A protein surface that mixes charged and nonpolar side chains sets a binder two tasks at once: it must cover the oily groups, and it must replace the hydrogen bonds that polar groups lose when water is pushed aside. The site considered here, formed by helices, strands and loops of a DsrE family protein, was such a surface, and the binder was a nanobody. All structures and outcomes below were predicted by computation, and none was measured in an assay.

Target sequence: MVVRRIVFVLNRAGTSESTATALELIERLLAGGHRVSVFAHDDAVTLSAGDGESARIVASLLRRGVHGAALDWVVERPAADALGVADRQAPGVIPGDHADLWAFIRHADVVLTPDGGA

Starting nanobody: QVQLQESGGGLVQAGGSLRLSCAASGGTVSDYAMGWFRQAPGKEREFVAASRWSGSITYYADSVRGRFTISRDNAKNTVYLEMNSLKPEDTAVYYCAAEPKSFPGRMFPSFVDFWGQGTQVTVSS

Here is the predicted structure of the unmutated complex.
């Protein structure tokens, strides 16, 4: 099996059907031994914040040890500040910017930008 | 294939110092960005320090800036983490990490190609 580097660019909150599908796919890719990087912007910065189900899923995925999971989860700092969730992010979530997104994309095998029709 | 072996962990009193070593074999540390991560039980792995461009650029987590120093000895194919003014919250397993040199920016776990097996650091109060 070839290990792939998959980037998800997410822009919708956890109530979106496409967001729920993206979280399932992320879990399956990590279970398959792939490396996943998430860049969340716009409303998606709330996925990893607070006590909701999506935030608990993100926290669970990030708690895996070195030898089990290779997940990065970055939230765009201006969006997180604007939505008041910057200080409520799950442990392991990294505040970042578009430089981190470009680093992800430049080295990705696959870039996924799920459209959420809300 | 690069293999990384950490050493130098142990038990130390708060305010004390330790130096961790990461010896590399099967590859050359100057071909990689080298870094340190740590993980306490039940918590996520967190970034500690990175040395890029053969050591000319270094990065530190805010929680360790000013207390920890990453360095390299390319002749010994070894990377160090000098830890001073240690606190109980520094207690963790410390992992050495190697990332391909061509990756820019901060060190992300998903970009790390090789991890060490870890060395325990315990800081008592």
């Amino acid at each position: 099996m070839v290990v792939r580097r998959i980037v998800f660019v997410l822009n919708r909150a956890g109530t979106s059907e496409s967001t729920a599908t993206a979280l399932e796919l992320i879990e399956r890719l990590l279970a398959g031994g792939h490396r996943v990087s998430v860049f969340a912007h716009d409303d998606a910065v709330t996925l990893s914040a607070g006590d909701g189900e999506s935030a608990r899923i993100v926290a669970s995925l990030l708690r895996r040890g070195v030898h089990g999971a290779a997940l990065d989860w970055v939230v765009e700092r201006p969006a997180a500040d604007a939505l008041g969730v910057a200080d409520r992010q799950a442990p392991g979530v990294i505040p970042g910017d578009h430089a981190d997104l470009w680093a992800f994309i430049r080295h990705a095998d696959v870039v996924l930008t799920p459209d959420g029709g809300a | 294939q690069v293999q990384l072996q950490e050493s130098g962990g142990g038990l130390v009193q708060a305010g004390g110092s330790l130096r961790l070593s990461c010896a590399a074999s099967g590859g050359t540390v100057s071909d990689y960005a080298m870094g340190w991560f740590r993980q306490a039980p039940g918590k996520e792995r967190e970034f500690v320090a990175a040395s890029r461009w053969s050591g000319s650029i270094t990065y530190y987590a805010d929680s360790v800036r000013g207390r920890f120093t990453i360095s390299r000895d390319n002749a010994k194919n070894t990377v160090y983490l000098e830890m001073n003014s240690l606190k109980p919250e520094d207690t963790a397993v410390y992992y050495c990490a190697a990332e391909p040199k061509s990756f820019p920016g901060r060190m992300f776990p998903s970009f790390v190609d090789f991890w060490g097996q870890g060395t325990q650091v315990t800081v008592s109060s």

Residues are numbered sequentially along each chain, not by an antibody scheme. Each variant was made from the template, meaning the best design up to that point.

The first variant combined R106M and F111E in CDR3, the nanobody's third binding loop. Neither old residue had assignable contacts, because the starting design could not be placed reliably on the target. With these edits, the predicted complex appeared less stable than the template's. Its placement was also uncertain, so no contact explained the loss.

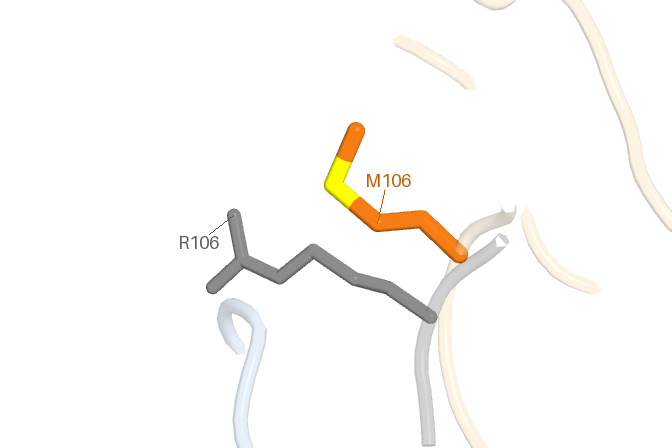
R106M, with the old binder laid onto the new pose, the old side chain gray and the new one orange; target residues, blue in close-ups, are too distant to appear here. Throughout, dashed lines are the polar contacts of just the one model drawn; the discussion ignores those that don't recur across predictions.

S110D exchanged a small CDR3 hydroxyl group, also without a known partner, for a carboxylate. The edit was classed as affinity-reducing in the prediction. No dependable binding geometry emerged, leaving it unclear whether charge or size mattered.

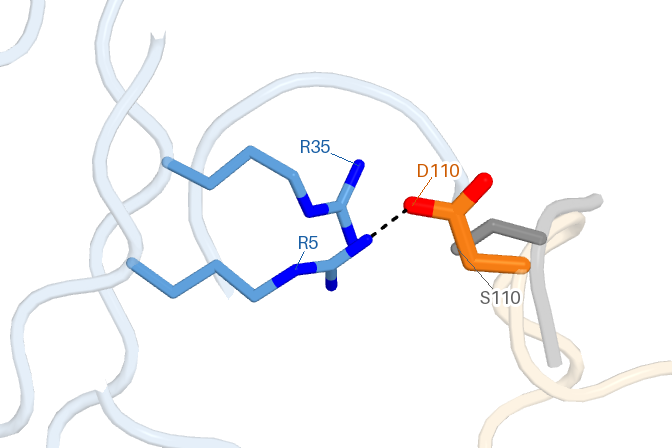
S110D near target R5 and R35, with the old binder laid onto the new pose.

F111L replaced the aromatic ring at this CDR3 position, its contacts still undefined, with a smaller branched side chain. This variant was expected to bind far more strongly than the template. L111 packed against F104 in a target helix, suggesting that leucine offered nonpolar surface in a shape that fitted better than the ring. The variant became the template.

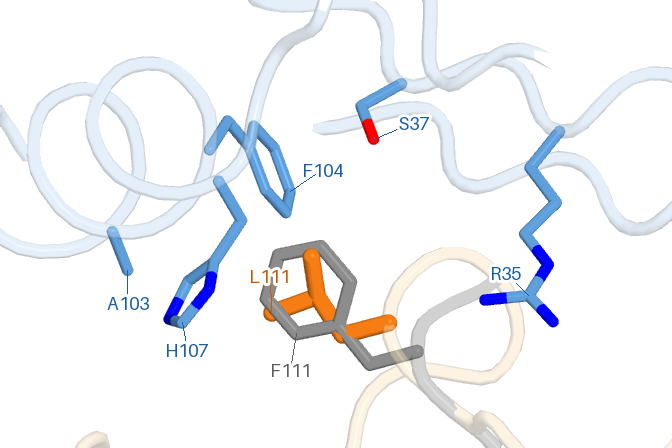
F111L among target R35, S37, A103, F104 and H107.

R106K kept the positive charge of a CDR3 arginine that rested against target I94. The modelled interaction lost strength against the template. Lysine only grazed I94, so the broad, flat guanidinium group of arginine probably supplied packing that charge alone could not replace.

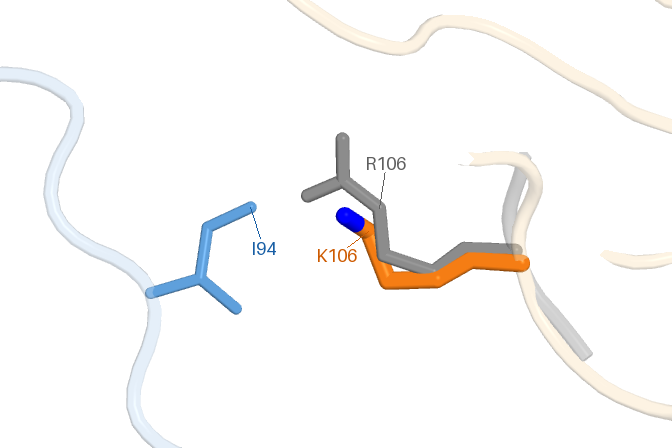
R106K beside target I94.

S102D and L111A altered two CDR3 residues, a serine hydrogen-bonded to target H107 and the leucine lying on target F104. Carrying both, the binder was greatly impaired in predicted binding. It no longer adopted a well-defined position. Alanine may have been too short to cover F104, although the changed hydrogen-bonding group could also have contributed.

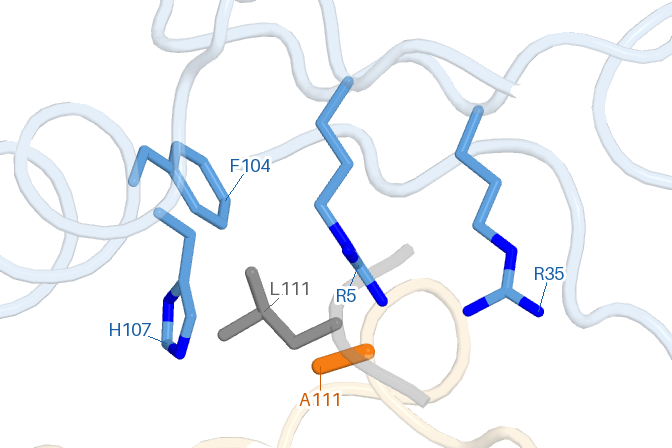
L111A with target R5, R35, F104 and H107.

K101I and P109A came together in CDR3, where the lysine had no lasting target contact and the proline just brushed target A70 and D72. The computed effect on affinity was strongly beneficial. I101 lightly touched target H107, and the backbone of A109 formed a hydrogen bond to D72 in a target strand. Proline lacks an amide hydrogen and restricts the chain, so its removal plausibly allowed this bond, though neither edit was tested alone. Both were carried forward.

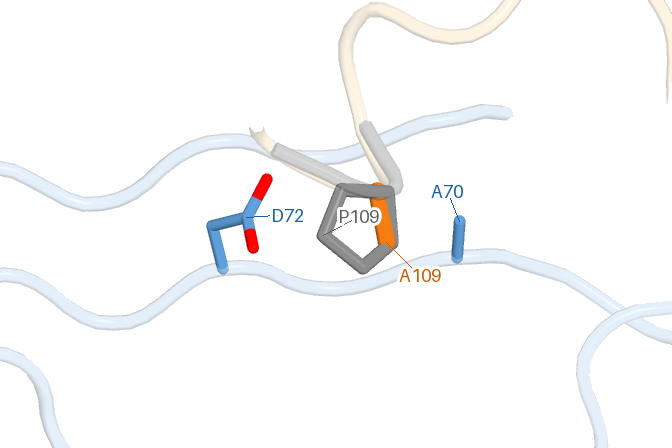
P109A beside target A70 and D72.

P100Y and D113P moved proline from one end of CDR3 to the other. P100 had packed against target H107, while D113 had formed salt bridges with target R5 and R35 and a backbone hydrogen bond to R35. The modelled complex appeared far less stable than the template's. New contacts could not be assigned, but losing the charge pairs and changing the loop's backbone constraints were both possible causes.

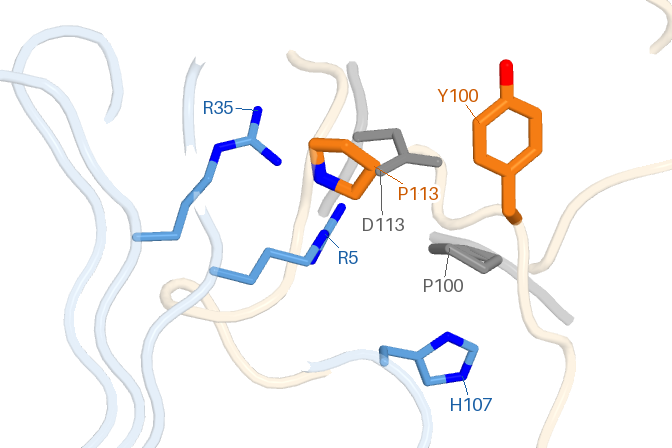
D113P and P100Y near target R5, R35 and H107, with the variant laid onto the earlier pose.

S102Q lengthened a serine that skimmed the target's R106 and H107, and R106M replaced the binder's own arginine on target I94. The prediction classed this pair as strongly affinity-reducing. Q102 found no steady partner, and M106 scarcely reached I94. In the nanobody framework, E44 gained packing against target R63, but Q39 lost its hydrogen bond to the backbone of target R64. The thinner I94 contact echoed the lysine variant and may have explained part of the loss.

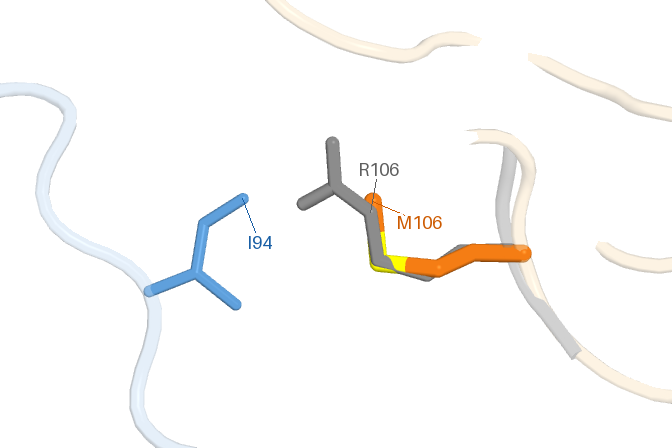
R106M beside target I94.

A109F and V112E changed two CDR3 residues whose backbones bonded to target D72 and R35, respectively. The variant was expected to bind much more weakly than the template, and it could not be positioned with confidence. Although both new residues could in principle make the same backbone bonds, a bulky ring or an added charge may have kept the chain from lying close enough.

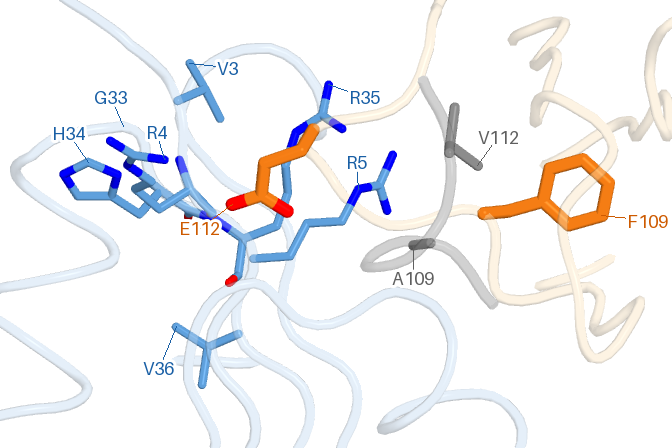
A109F and V112E laid onto the earlier pose, near target residues including R5, R35 and V36.

I101R and S102F put larger side chains at two positions that only brushed target H107, with the serine also grazing target R106. The computed interaction lost a great deal of strength against the template. Neither new residue held a contact, and the nanobody shifted. Framework Q39 lost its hydrogen bonds to the backbone of target R63 and R64, and framework E44 left target P91. Extra bulk or charge in the loop apparently disturbed the seating of the whole domain.

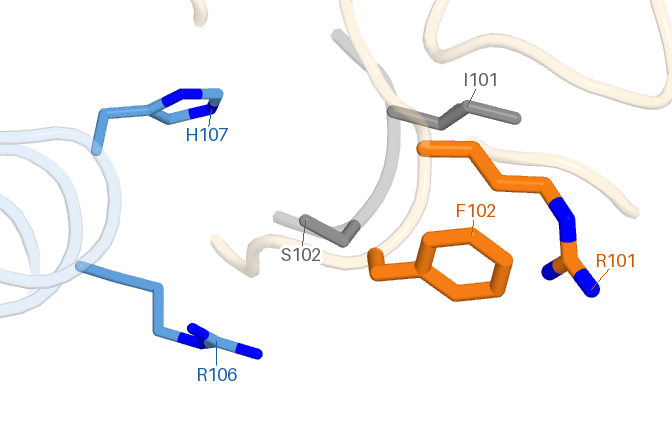
S102F and I101R with target R106 and H107.

P100D replaced the proline resting on target H107, while F103Y added a hydroxyl to a CDR3 ring lying against target A103. The predicted effect on affinity was beneficial. Y103 kept the A103 contact and D100 had no persistent partner, so these contacts did not explain the gain. Both edits entered the template, in which binder I101 now packed against H107.

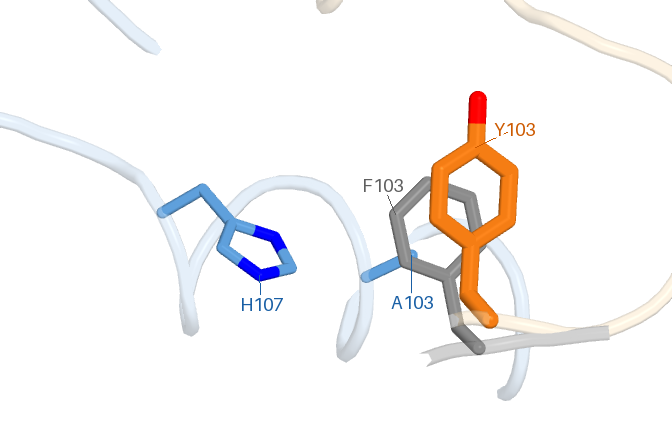
F103Y with target A103 and H107.

F108I and V112R were introduced together. In CDR3, F108 nestled among target D72, V74, I94, D100 and F104, while the V112 backbone bonded to target R35. With these edits, the predicted complex appeared much less stable than the template's, and its geometry became uncertain. Isoleucine probably filled the ring's space poorly, and arginine may have been repelled by target R5 and R35, but the two effects could not be separated.

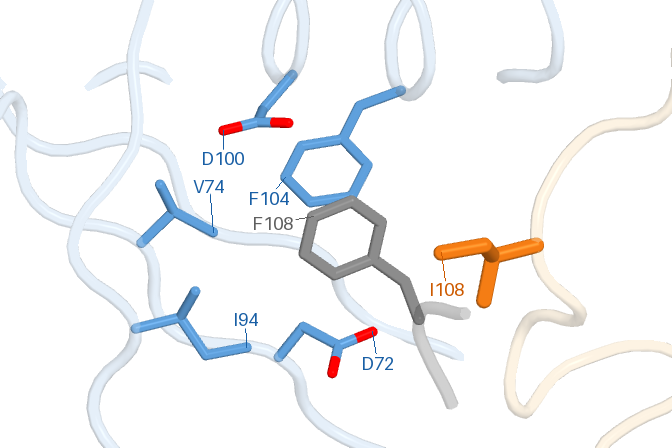
F108I laid onto the earlier pose, among target D72, V74, I94, D100 and F104.

I101F and D113W substituted aromatic residues for the isoleucine on target H107 and the aspartate paired with target R5. The variant was computed to be strongly affinity-reducing. F101 made no steady contact, and W113 lay against R5 without the salt bridge. Packing on the arginine was perhaps a poor substitute for pairing with its charge, though the lost H107 contact may also have counted.

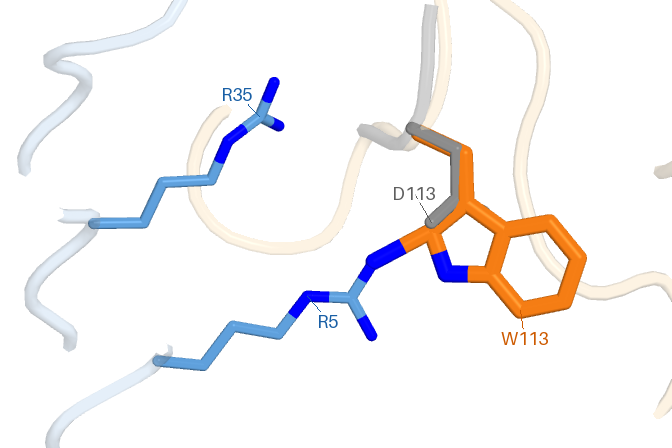
D113W with target R5 and R35.

S110M changed a serine that hydrogen-bonded to target S37 and D72, and that also met D72 through its backbone and by packing. Far weaker binding than the template's was predicted. Yet M110 made backbone hydrogen bonds to target R5, R35 and D72 and packed against these and S37, while binder Y103 and L111 gained contact with target H107. What disappeared were the hydroxyl's hydrogen bonds, the bonds from framework Q39 to target R63 and R64, and the packing of framework R45 on target V66. This single edit suggested that new contacts could not repay the loss of a small, well-matched polar group and the framework seating that went with it.

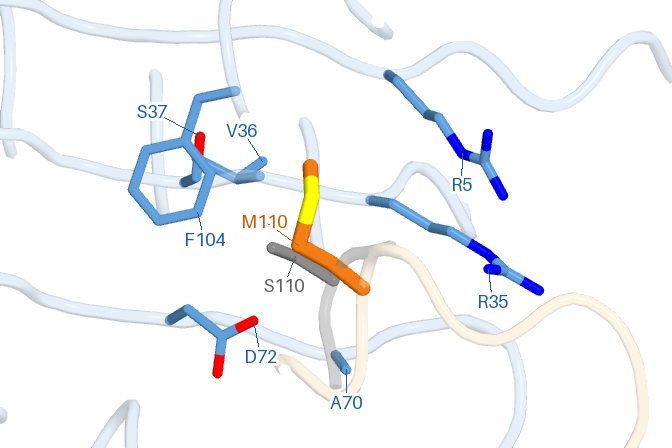
S110M among target residues including R5, R35, S37 and D72.

S110R and D113G removed both the hydroxyl bonded to target S37 and D72 and the carboxylate paired with target R5. Relative to the template, the binder was severely impaired in modelled binding. No reliable arrangement was found. Arginine might have paired with D72, but it was probably too large for the serine's place, and glycine could not preserve the salt bridge.

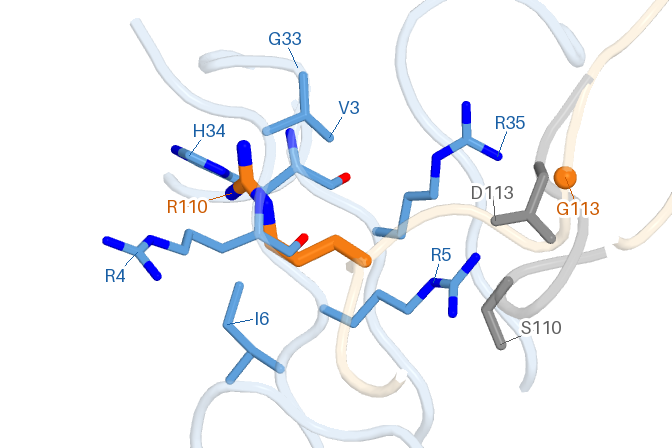
S110R and D113G laid onto the earlier pose, near target residues including R4, R5 and R35.

V112R and D113G altered adjacent residues, one holding target R35 through its backbone and the other holding target R5 through its charge. The expected effect on affinity was strongly detrimental. The complex was too uncertain to show contacts, but adding a positive charge while removing a negative one likely suited these two target arginines poorly.

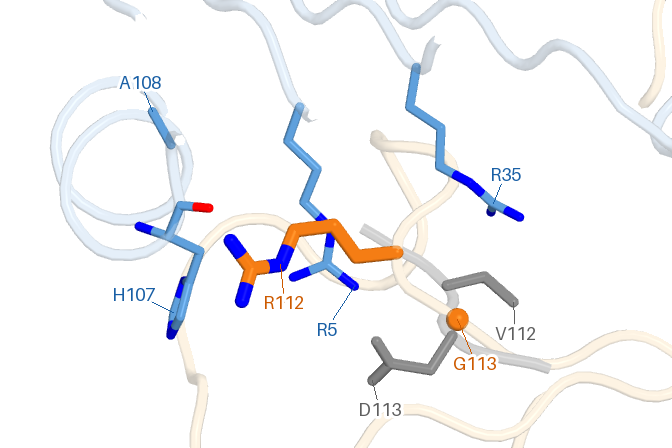
V112R and D113G laid onto the earlier pose, with target R5, R35, H107 and A108.

F108L replaced the ring set among target V74, I94, F104 and their neighbors, and S110Q lengthened the residue bonded to target S37 and D72. The predicted interaction lost much of the template's strength, and the nanobody had no settled placement. Leucine was still nonpolar and glutamine could still form hydrogen bonds, which implied that size and shape mattered at one or both positions.

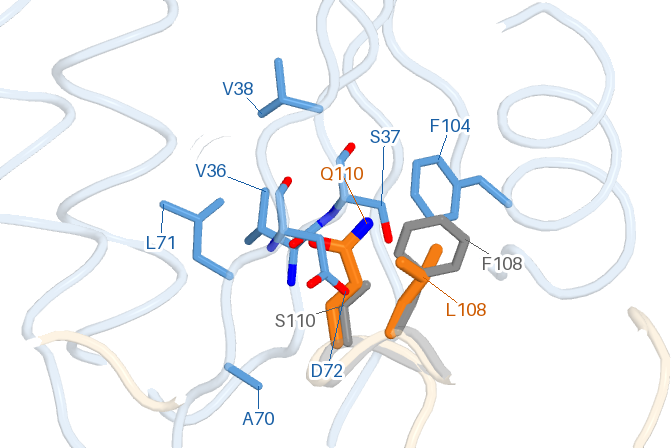
F108L and S110Q laid onto the earlier pose, near target residues including S37, D72 and F104.

A109E and L111V changed the alanine whose backbone bonded to target D72 and the leucine that covered target A103 and F104 while its backbone bonded to target R5. Carrying this pair, the modelled complex appeared far less stable than the template's. Its contacts could not be resolved. Glutamate may have been repelled by D72, and valine may have fallen short of the helix that leucine reached.

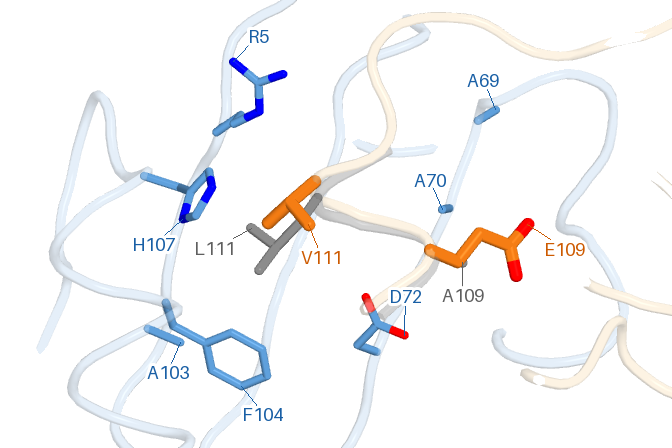
L111V and A109E with target residues including R5, D72, A103 and F104.

The best design overall carried P100D, K101I, F103Y, P109A and F111L. It was predicted to bind far better than the starting nanobody, and its interface was modelled with confidence.

Final nanobody: QVQLQESGGGLVQAGGSLRLSCAASGGTVSDYAMGWFRQAPGKEREFVAASRWSGSITYYADSVRGRFTISRDNAKNTVYLEMNSLKPEDTAVYYCAAEDISYPGRMFASLVDFWGQGTQVTVSS

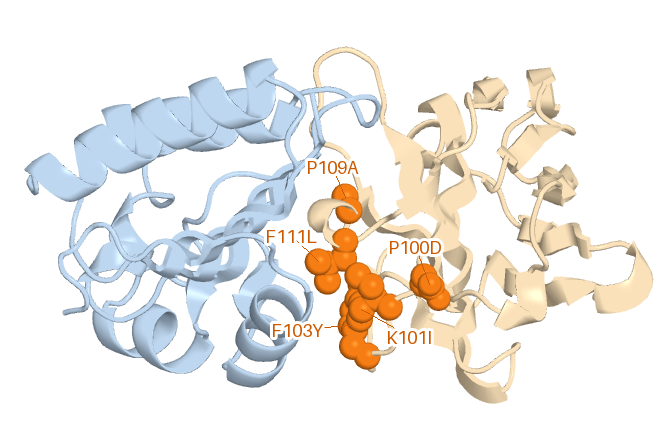
The whole final complex, with the target pale blue, the binder pale orange and the side chains that differ from the start as orange spheres.

For this target, the predictions favored an interface built on binder residues 108 to 113. They preferred phenylalanine at 108 against target V74, I94 and F104, alanine at 109 with its backbone bonded to target D72, and serine at 110 for hydrogen bonds to target S37 and D72. Leucine suited 111 against target A103 and F104, valine at 112 offered its backbone to target R35, and aspartate at 113 paired with target R5. Nearby, binder R106 covered target I94, while I101 and Y103 lay on target H107 and A103. Single edits supported the choices at 106, 110 and 111, whereas the others rested on paired edits.

The favored arrangement also used the framework, with Q39 bonded to the backbone of target R63 and R64, E44 against target L62, P91 and G92, and R45, Y95 and W115 around target V66. The predictions argued against enlarging binder position 110 or replacing arginine at 106 and, less directly, against losing the ring at 108, adding bulk or charge at 109 or 112, shortening leucine at 111, or removing the acid at 113.